Engineer: The target is the bacterial type III effector protein HopJ: MAQSLLAQLKDGSAKFADVLAFIEARYQHTPTAFQNGTQLNAATENQGSAKVFSFAKIEGLNAENTLSLFAEHYASVLATPEATDHQNIRQFMQNGWDGIKFEGDALTAR

The starting antibody Fv, numbered sequentially along its heavy (H:) and light (L:) chains, is: VH: EVQLVQSGAEVKKPGASVKVSCKASGYSAFFYPMYWVRQAPGQGLEWIGEIAAYLDITNFNEKFKSRATLTVDTSTSTAYLELSSLRSEDTAVYYCARQFGRSYWGQGTLVTVSS VL: DIQMTQSPSSLSASVGDRVTITCKASQNIDSALAWFQQKPGKAPKGLIRSASKLESGVPSRFSGSGSGTDFTLTISSLQPEDFATYYCQQLKSPPRTFGQGTKVEIK

This is the structural model for those sequences.
């Protein structure tokens, strides 16, 4: 399921909006709070990240492939090592899956 | 803990190429870009370029762009710098480094270019 | 390209002195500046990241300040082991340029 999306990310033909569209076509999203290292995300915050992390966990993706789902946002983080934006990406780079805790299921299969 | 261990010293003739390796240990070493830096004898630090292996993105100092190639072999956790068309002014110690949060540096690789 | 200018290029100081090294960027780099120490024959060692954040294991006598274009590294009480060359580097954008270096000699 995720293989075609990862291939498009690798060749540069997919953007973050395409990742979200891919997930939304296959899963119903429920706004859900989650902790990611030191970043605390309310159910009203950062739900694009909630979708990515929940999808990656369902698909059993490793940390490399999970980071790739952030597409141009991961590239922006790599270009700006001292910036403080995109904390969900930066925290996952530091802590991996061990730092992720959801308060419920953000995605359910359609 | 990230550790960067580089290949040994090289002696090359002008016009040859050199390929310096940088083996990374530590779980997430390639989540971050690998930088390459050199230092000619008695000179300061000079940034060569960077590679973000998981996105296949490279950036180069324009000075080196036509002669330098950066690659990563994720199966061996090894980054490579290849520099072609060597000249005597390429004589330097070459470093790999990760400079994202805490910095980690390889021990350096001396490349000597002489006829 | 962002040019990084350090001053002074060298200095001599006594143990216990307060030492200040400056670094100026040719354009705004926010706080995306790192400081490194390098001893002869060794790889550089990180001291300061994000202009003012001390790296783990670095003695508290080292401090960094500044933002925008003007940055300072301070050694509050120079020790014999602080004989080294110090470099700043901007991390705002590629190429990630270094300053020319400042050699600190202990008298």
């Amino acid at each position: 399921m995720a293989q075609s999306l990862l291939a498009q990310l690798k060749d540069g033909s997919a953007k973050f909006a395409d990742v979200l569209a891919f997930i939304e076509a296959r899963y119903q999203h429920t706004p859900t709070a989650f902790q990611n290292g030191t970043q605390l995300n309310a159910a009203t915050e950062n739900q694009g990240s909630a979708k990515v992390f929940s999808f990656a966990k369902i698909e059993g993706l490793n940390a490399e492939n999970t980071l790739s789902l952030f597409a141009e946002h991961y590239a922006s983080v790599l270009a700006t090592p001292e910036a403080t934006d995109h904390q969900n990406i930066r925290q996952f780079m530091q802590n991996g899956w061990d730092g992720i805790k959801f308060e419920g299921d953000a995605l359910t299969a359609r | 803990e990230v550790q960067l261990v580089q290949s040994g010293a090289e002696v090359k003739k002008p016009g040859a190429s050199v390929k310096v390796s940088c083996k990374a240990s530590g779980y997430s070493a390639f989540f971050y870009p690998m930088y390459w830096v050199r230092q000619a004898p008695g000179q300061g630090l000079e940034w060569i370029g960077e590679i973000a292996a998981y996105l296949d993105i490279t950036n180069f100092n324009e000075k080196f762009k036509s002669r330098a190639t950066l690659t990563v072999d994720t199966s061996t956790s090894t980054a490579y710098l290849e520099l072609s068309s060597l000249r005597s002014e390429d004589t330097a110690v070459y470093y790999c480094a990760r400079q994202f949060g805490r910095s980690y540096w390889g021990q350096g690789t001396l490349v000597t270019v002489s006829s | 390209d962002i040019q990084m200018t350090q001053s002074p290029s060298s200095l001599s100081a006594s143990v216990g002195d307060r030492v200040t090294i400056t670094c100026k960027a040719s354009q705004n780099i926010d706080s995306a500046l790192a400081w490194f120490q390098q001893k002869p024959g060794k790889a550089p060692k990180g001291l300061i990241r994000s202009a003012s954040k001390l790296e783990s294991g670095v003695p508290s006598r080292f401090s960094g300040s500044g933002s925008g274009t003007d940055f300072t590294l301070t050694i509050s009480s120079l020790q014999p082991e602080d004989f080294a060359t110090y470099y700043c580097q901007q991390l705002k954008s590629p190429p990630r340029t270094f300053g020319q270096g400042t050699k600190v000699e202990i008298k």

Analyst: Nothing here has been made or measured; all structures and outcomes are predictions.

Engineer: H:P33 in CDR-H1 rests on the target's L78, and H:Y54 in CDR-H2 on its E64 and Y74. Is H:P33Y with H:Y54W worth synthesizing for tighter binding?

Analyst: No, it is predicted to bind worse. H:Y33 still meets L78, while H:W54 keeps E64 but loses Y74. Bulkier rings may fit these helices poorly, though either mutation could be responsible.

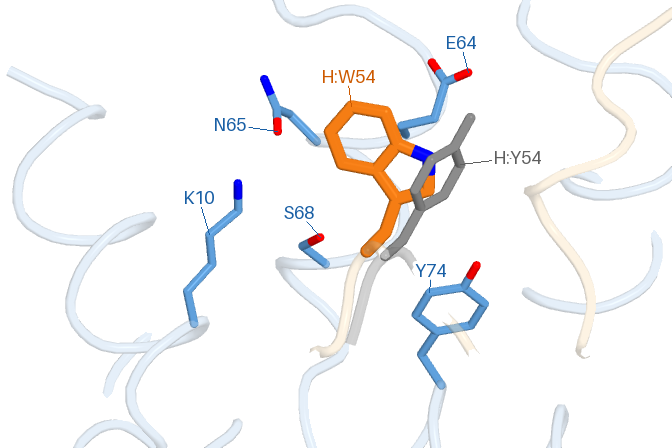
H:Y54W near E64 and Y74, with the old side chain gray, the new one orange and target residues blue. Throughout, dashed lines are the polar contacts of just the one model drawn; a bond that most other predictions lack is treated as absent in the text.

Engineer: L:R96 in CDR-L3 hydrogen-bonds to the backbone of A79. Real talk, is L:R96L bad news?

Analyst: Yes, predicted binding suffers badly. No reliable pose emerges. Leucine lacks arginine's reach, charge and side-chain hydrogen-bond donors, which probably help anchor this loop.

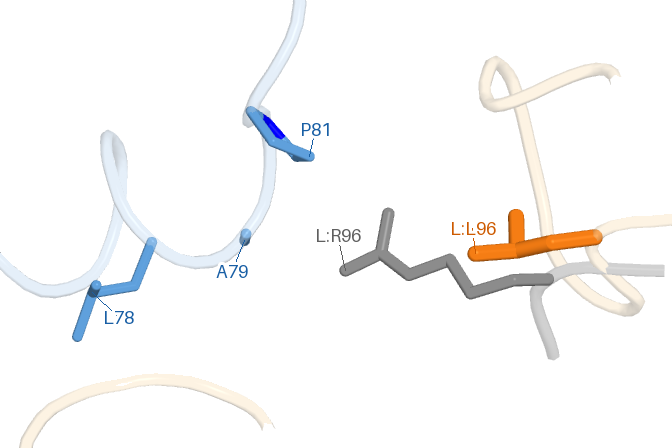
L:R96L beside L78, A79 and P81.

Engineer: H:S28 in CDR-H1 grazes M93, and L:L91 in CDR-L3 lies against E82. Does H:S28R with L:L91Y make a better binder?

Analyst: No, it is predicted to be about the same. H:R28 reaches Q94 and N95, hydrogen-bonding to the Q94 backbone, L:Y91 sits on P81, and L:R49 forms a salt bridge with E82. However, L:R96 loses its bond to A79 and L:S50 its side-chain bond to E82, so gains and losses may cancel.

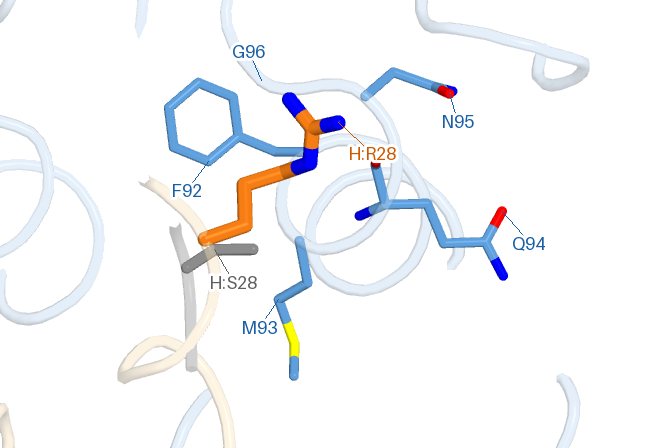
H:S28R near M93, Q94 and N95.

Engineer: H:Y32 touches M93 and hydrogen-bonds to its backbone. H:F100 in CDR-H3 covers V77, L78, P81 and M93. Is H:Y32R with H:F100H likely to strengthen binding?

Analyst: No, the pair is predicted to weaken it. H:R32 stays on M93 without the hydrogen bond, and H:H100 lets go of V77 and L78. More polar side chains probably suit this greasy patch poorly, though their effects can't be separated.

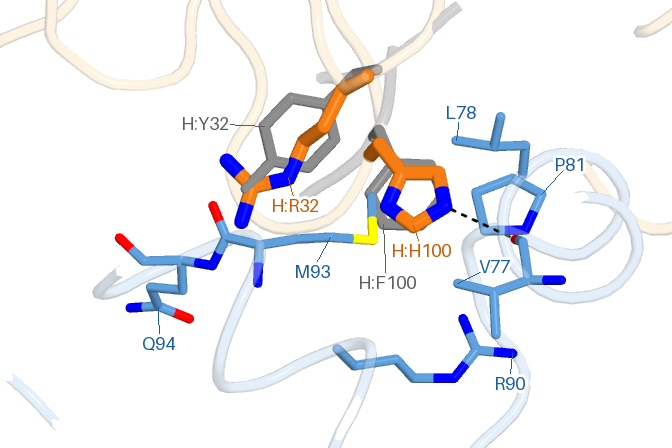
H:F100H and H:Y32R with V77, L78, P81 and M93.

Engineer: L:A32 in CDR-L1 and L:L91 both lean on E82. Assume L:A32N and L:L91T are introduced. Is binding predicted to drop?

Analyst: Yes, it is predicted to drop steeply. The complex has no dependable pose, so contacts can't explain the result or single out a mutation.

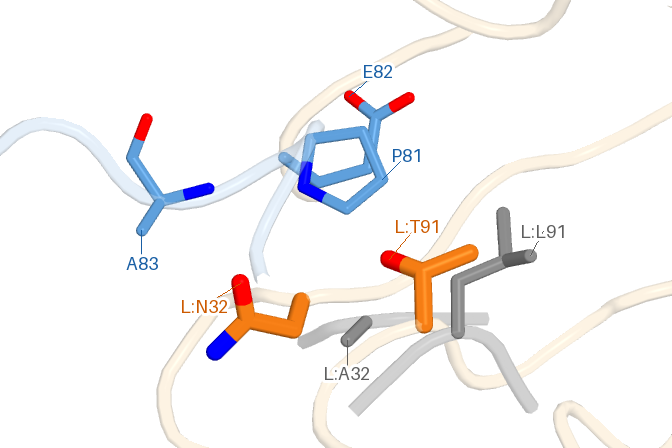
L:L91T and L:A32N around P81, E82 and A83.

Engineer: Back to H:F100, on V77, L78, P81 and M93. Is H:F100V alone worth making?

Analyst: No, it is expected to bind far worse. The placement becomes uncertain. Valine is hydrophobic but probably too short to span the patch, so size seems to matter along with nonpolar character.

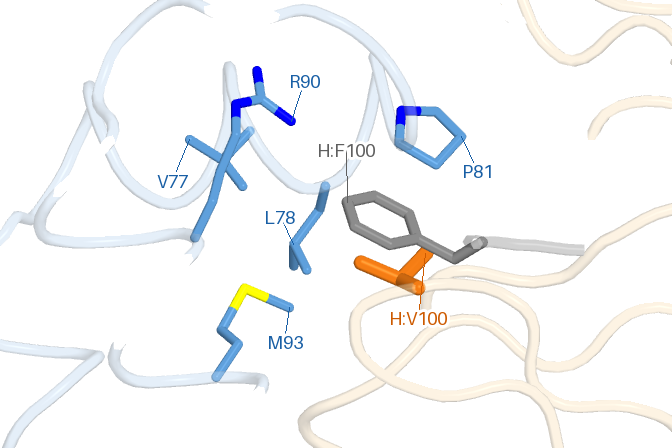
H:F100V facing V77, L78, P81 and M93.

Engineer: H:Y54 contacts E64 and Y74, while L:P94 in CDR-L3 has no consistent partner. Are H:Y54F and L:P94R bad news?

Analyst: No, good news: predicted binding rises, and this becomes the baseline. H:F54 keeps E64, and L:R94 reaches A79. That added contact may help, or the hydroxyl at H:54 may be a burden; neither mutation is isolated. Phenylalanine loses Y74 just as tryptophan does, so that loss alone doesn't decide the outcome.

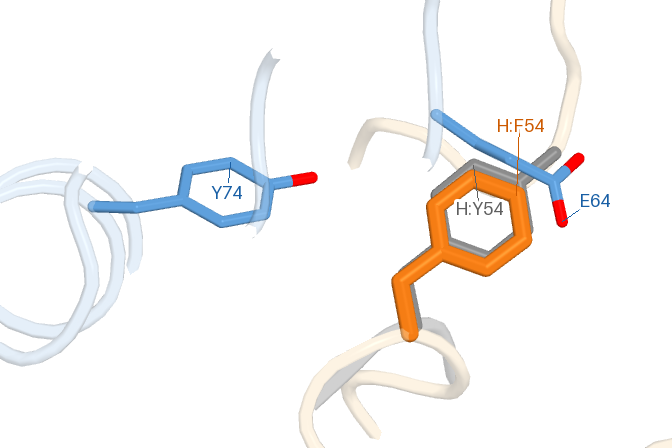
H:Y54F beside E64 and Y74.

Engineer: L:L91 touches E82, and L:R96 bonds to the A79 backbone. Does L:L91G with L:R96S improve the binder?

Analyst: No, the prediction is a much worse one. It finds no trustworthy pose. Both side chains shrink, probably stripping CDR-L3 of support, and replacing the arginine is already costly by itself.

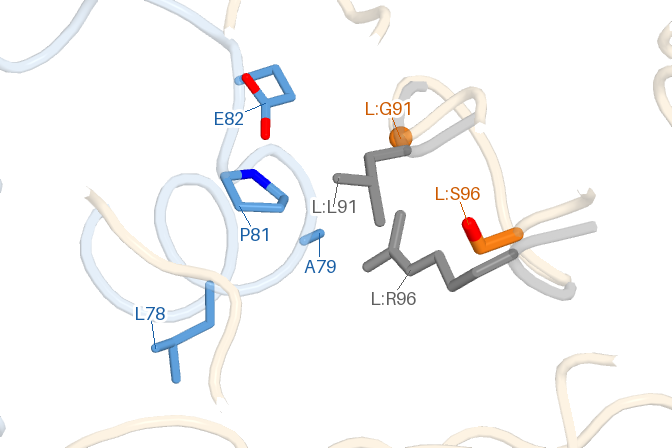
L:L91G and L:R96S near A79, P81 and E82.

Engineer: H:I57 in CDR-H2 just brushes A75, and L:L91 sits against E82. Is H:I57F with L:L91F likely to tighten binding?

Analyst: No, it is predicted to weaken it greatly. The pose is unresolved, leaving the cause unclear. The earlier variant with tyrosine at L:91 holds level, so a ring there isn't necessarily the problem.

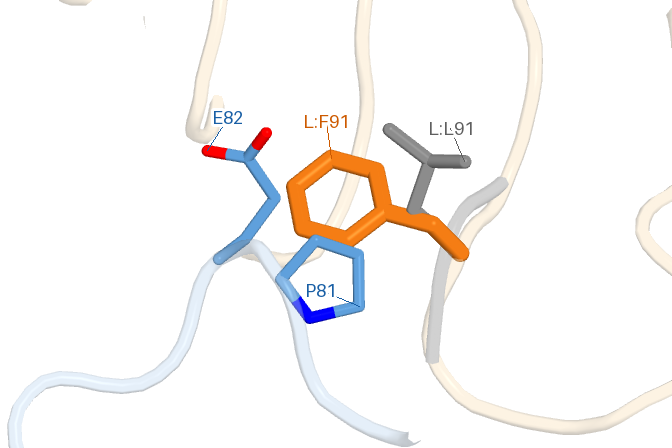
L:L91F near P81 and E82, laid onto the earlier design's pose.

Engineer: Framework residue L:R49 skims E82, and L:S50 in CDR-L2 hydrogen-bonds to it through both backbone and side chain. With L:R49K and L:S50G, is binding predicted to drop?

Analyst: No, it is predicted to stay roughly level. L:K49 remains marginal, and L:G50 keeps the backbone bond, suggesting the serine hydroxyl is dispensable.

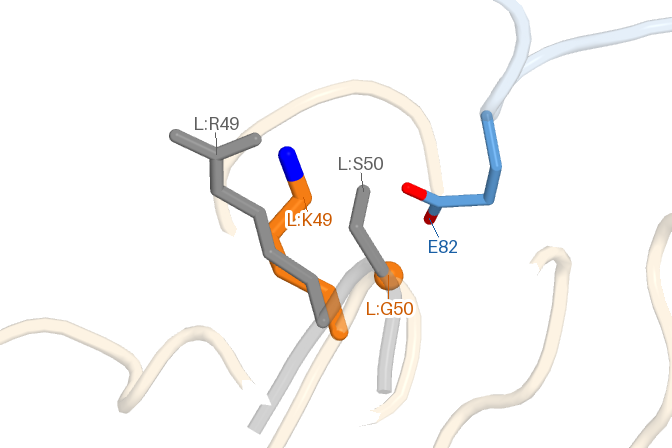
L:S50G and L:R49K beside E82.

Engineer: H:A52 in CDR-H2 makes only slight contact with L78. Is H:A52T worth synthesizing?

Analyst: No, the prediction is weaker binding. Threonine does settle against L78, and L:R49 gains a salt bridge to E82, but H:L55 loses A75. The branched side chain may nudge its loop out of position.

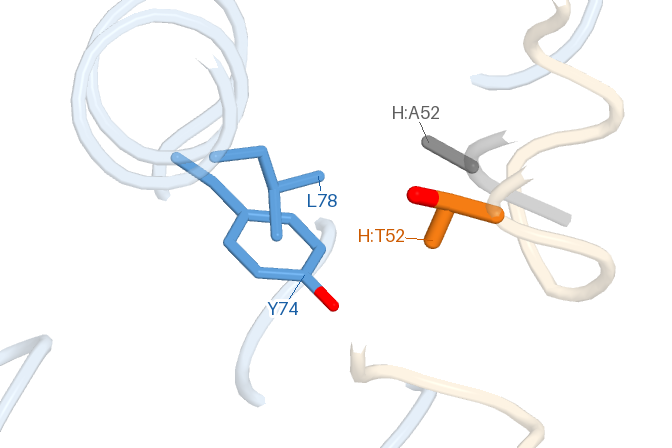
H:A52T near Y74 and L78.

Engineer: H:F31 in CDR-H1 now lies on A63, E64 and L67, with a backbone hydrogen bond to Y74. H:R102 in CDR-H3 has no lasting contact. Are H:F31M and H:R102K bad news?

Analyst: No, computed binding improves, and both join the baseline. H:M31 keeps the Y74 bond and nestles against L67 and M93, while H:L55 gains S68. Flexible methionine may fit between these helices better than a rigid ring. H:K102 stays clear of the target, but an indirect contribution is possible.

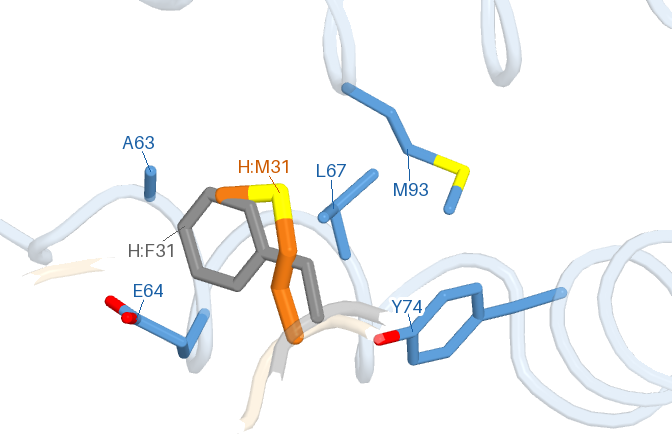
H:F31M among A63, E64, L67, Y74 and M93.

Engineer: L:R49 is still at the fringe of E82, and L:R96 now bonds to the backbones of L78 and A79. Does L:R49N with L:R96I make a better binder?

Analyst: No, a far worse one in the predictions. Neither new residue holds a stable contact. Isoleucine can't supply arginine's hydrogen bonds, the likelier cause given L:R96L, although L:R49N may contribute.

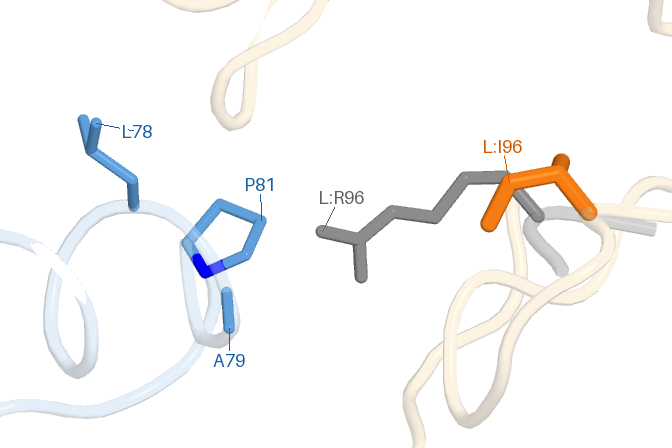
L:R96I near L78, A79 and P81.

Engineer: L:A32 rests against E82. Is L:A32Y likely to strengthen binding?

Analyst: No, it is predicted to be about neutral. Tyrosine keeps E82 and adds A83. There seems to be room for a ring here, but little reward.

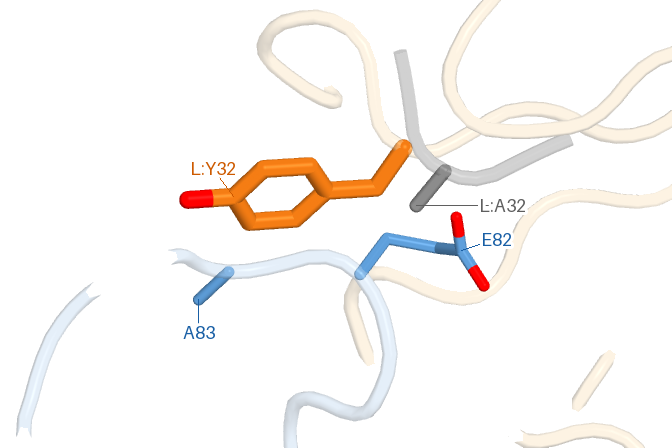
L:A32Y beside E82 and A83.

Engineer: H:L55 in CDR-H2 touches S68, Y74 and A75. Assume H:L55E is introduced. Is binding predicted to drop?

Analyst: Yes, it is predicted to drop. Glutamate keeps Y74 but trades S68 and A75 for L78. Holding a charge against this largely nonpolar surface probably costs hydration without supplying a partner.

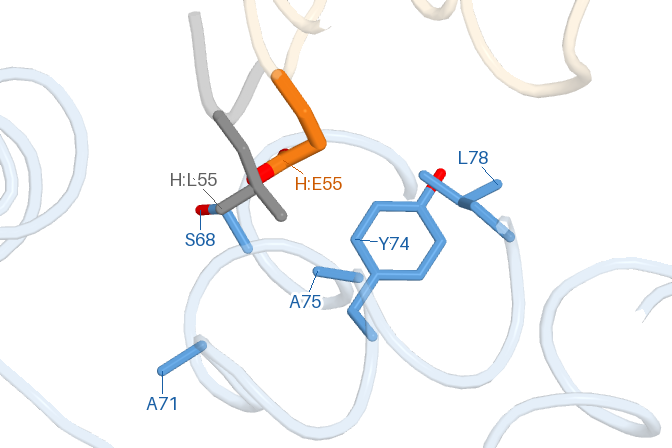
H:L55E near S68, Y74, A75 and L78.

Engineer: Take that same leucine, on S68, Y74 and A75. Is H:L55G worth making?

Analyst: Yes, likely: predicted binding improves, making it the baseline. Glycine only grazes K10, but H:F54 moves from E64 onto S68 and A71, and H:F30 gains E64. H:M31 gives up M93, and H:F100 gives up L78. Removing the side chain may let CDR-H2 reseat more favorably, which neither leucine nor glutamate would allow.

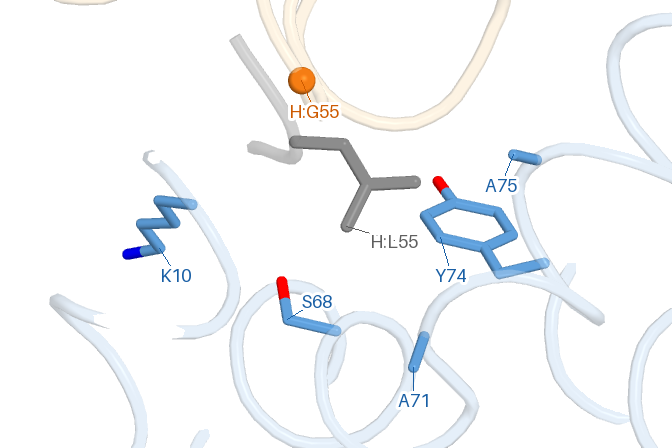
H:L55G with K10, S68, A71, Y74 and A75.

Engineer: H:F30 in CDR-H1 contacts E64. H:M31 now meets A63, E64 and L67, keeping its backbone bond to Y74. Real talk, are H:F30Y and H:M31F bad news?

Analyst: Yes, predicted binding suffers. H:Y30 adds hydrogen bonds to S68 and Y74, and H:F31 keeps methionine's partners, so the contacts don't explain the decline. It fits a preference for methionine at H:31, without proving one.

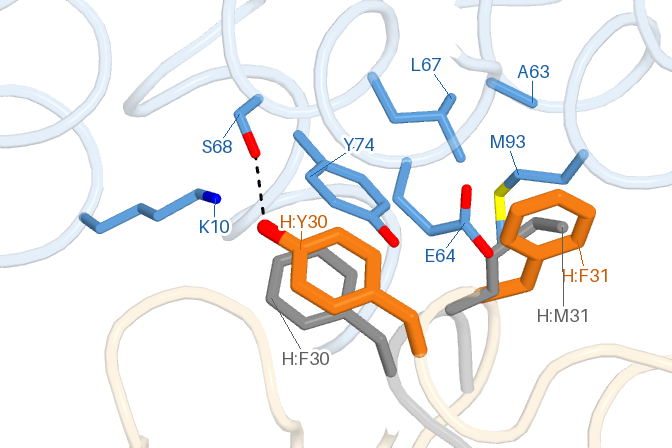
H:M31F and H:F30Y near E64, L67, S68 and Y74.

Engineer: Which design comes out best overall?

Analyst: The one carrying H:F31M, H:Y54F, H:L55G, H:R102K and L:P94R. It has a confidently modelled interface and is predicted to bind far better than the start: VH: EVQLVQSGAEVKKPGASVKVSCKASGYSAFMYPMYWVRQAPGQGLEWIGEIAAFGDITNFNEKFKSRATLTVDTSTSTAYLELSSLRSEDTAVYYCARQFGKSYWGQGTLVTVSS VL: DIQMTQSPSSLSASVGDRVTITCKASQNIDSALAWFQQKPGKAPKGLIRSASKLESGVPSRFSGSGSGTDFTLTISSLQPEDFATYYCQQLKSRPRTFGQGTKVEIK

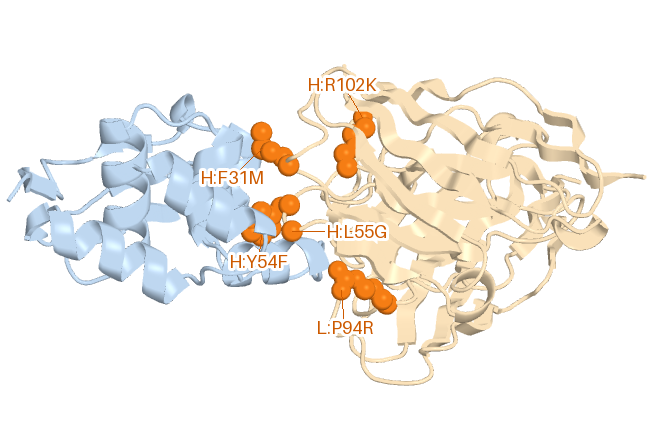
The whole final complex, with the target pale blue, the binder pale orange and side chains that differ from the start as orange spheres.

Engineer: So what does this target want from a binder?

Analyst: The predictions favor a large nonpolar ring at H:100 over V77, P81 and M93, with tyrosine at H:32 bonding to the M93 backbone and H:P33 on L78. Along the helix bearing E64, they favor methionine at H:31 and phenylalanine at H:54, though each arrives with a second mutation. H:S28 and H:F30 also hold E64. Glycine at H:55 is the one improvement shown in isolation, and it apparently works by making room.

On the light chain, they favor arginine at L:96, bonding to the A79 backbone, and possibly another at L:94. L:A32, L:S50 and L:L91 surround E82, where some substitutions are tolerated but no variant brings a predicted gain.

They argue against replacing L:R96, shrinking H:F100, or putting glutamate at H:55 or threonine at H:52. Added contacts alone are a poor guide, since several variants gain them without any rise in predicted binding.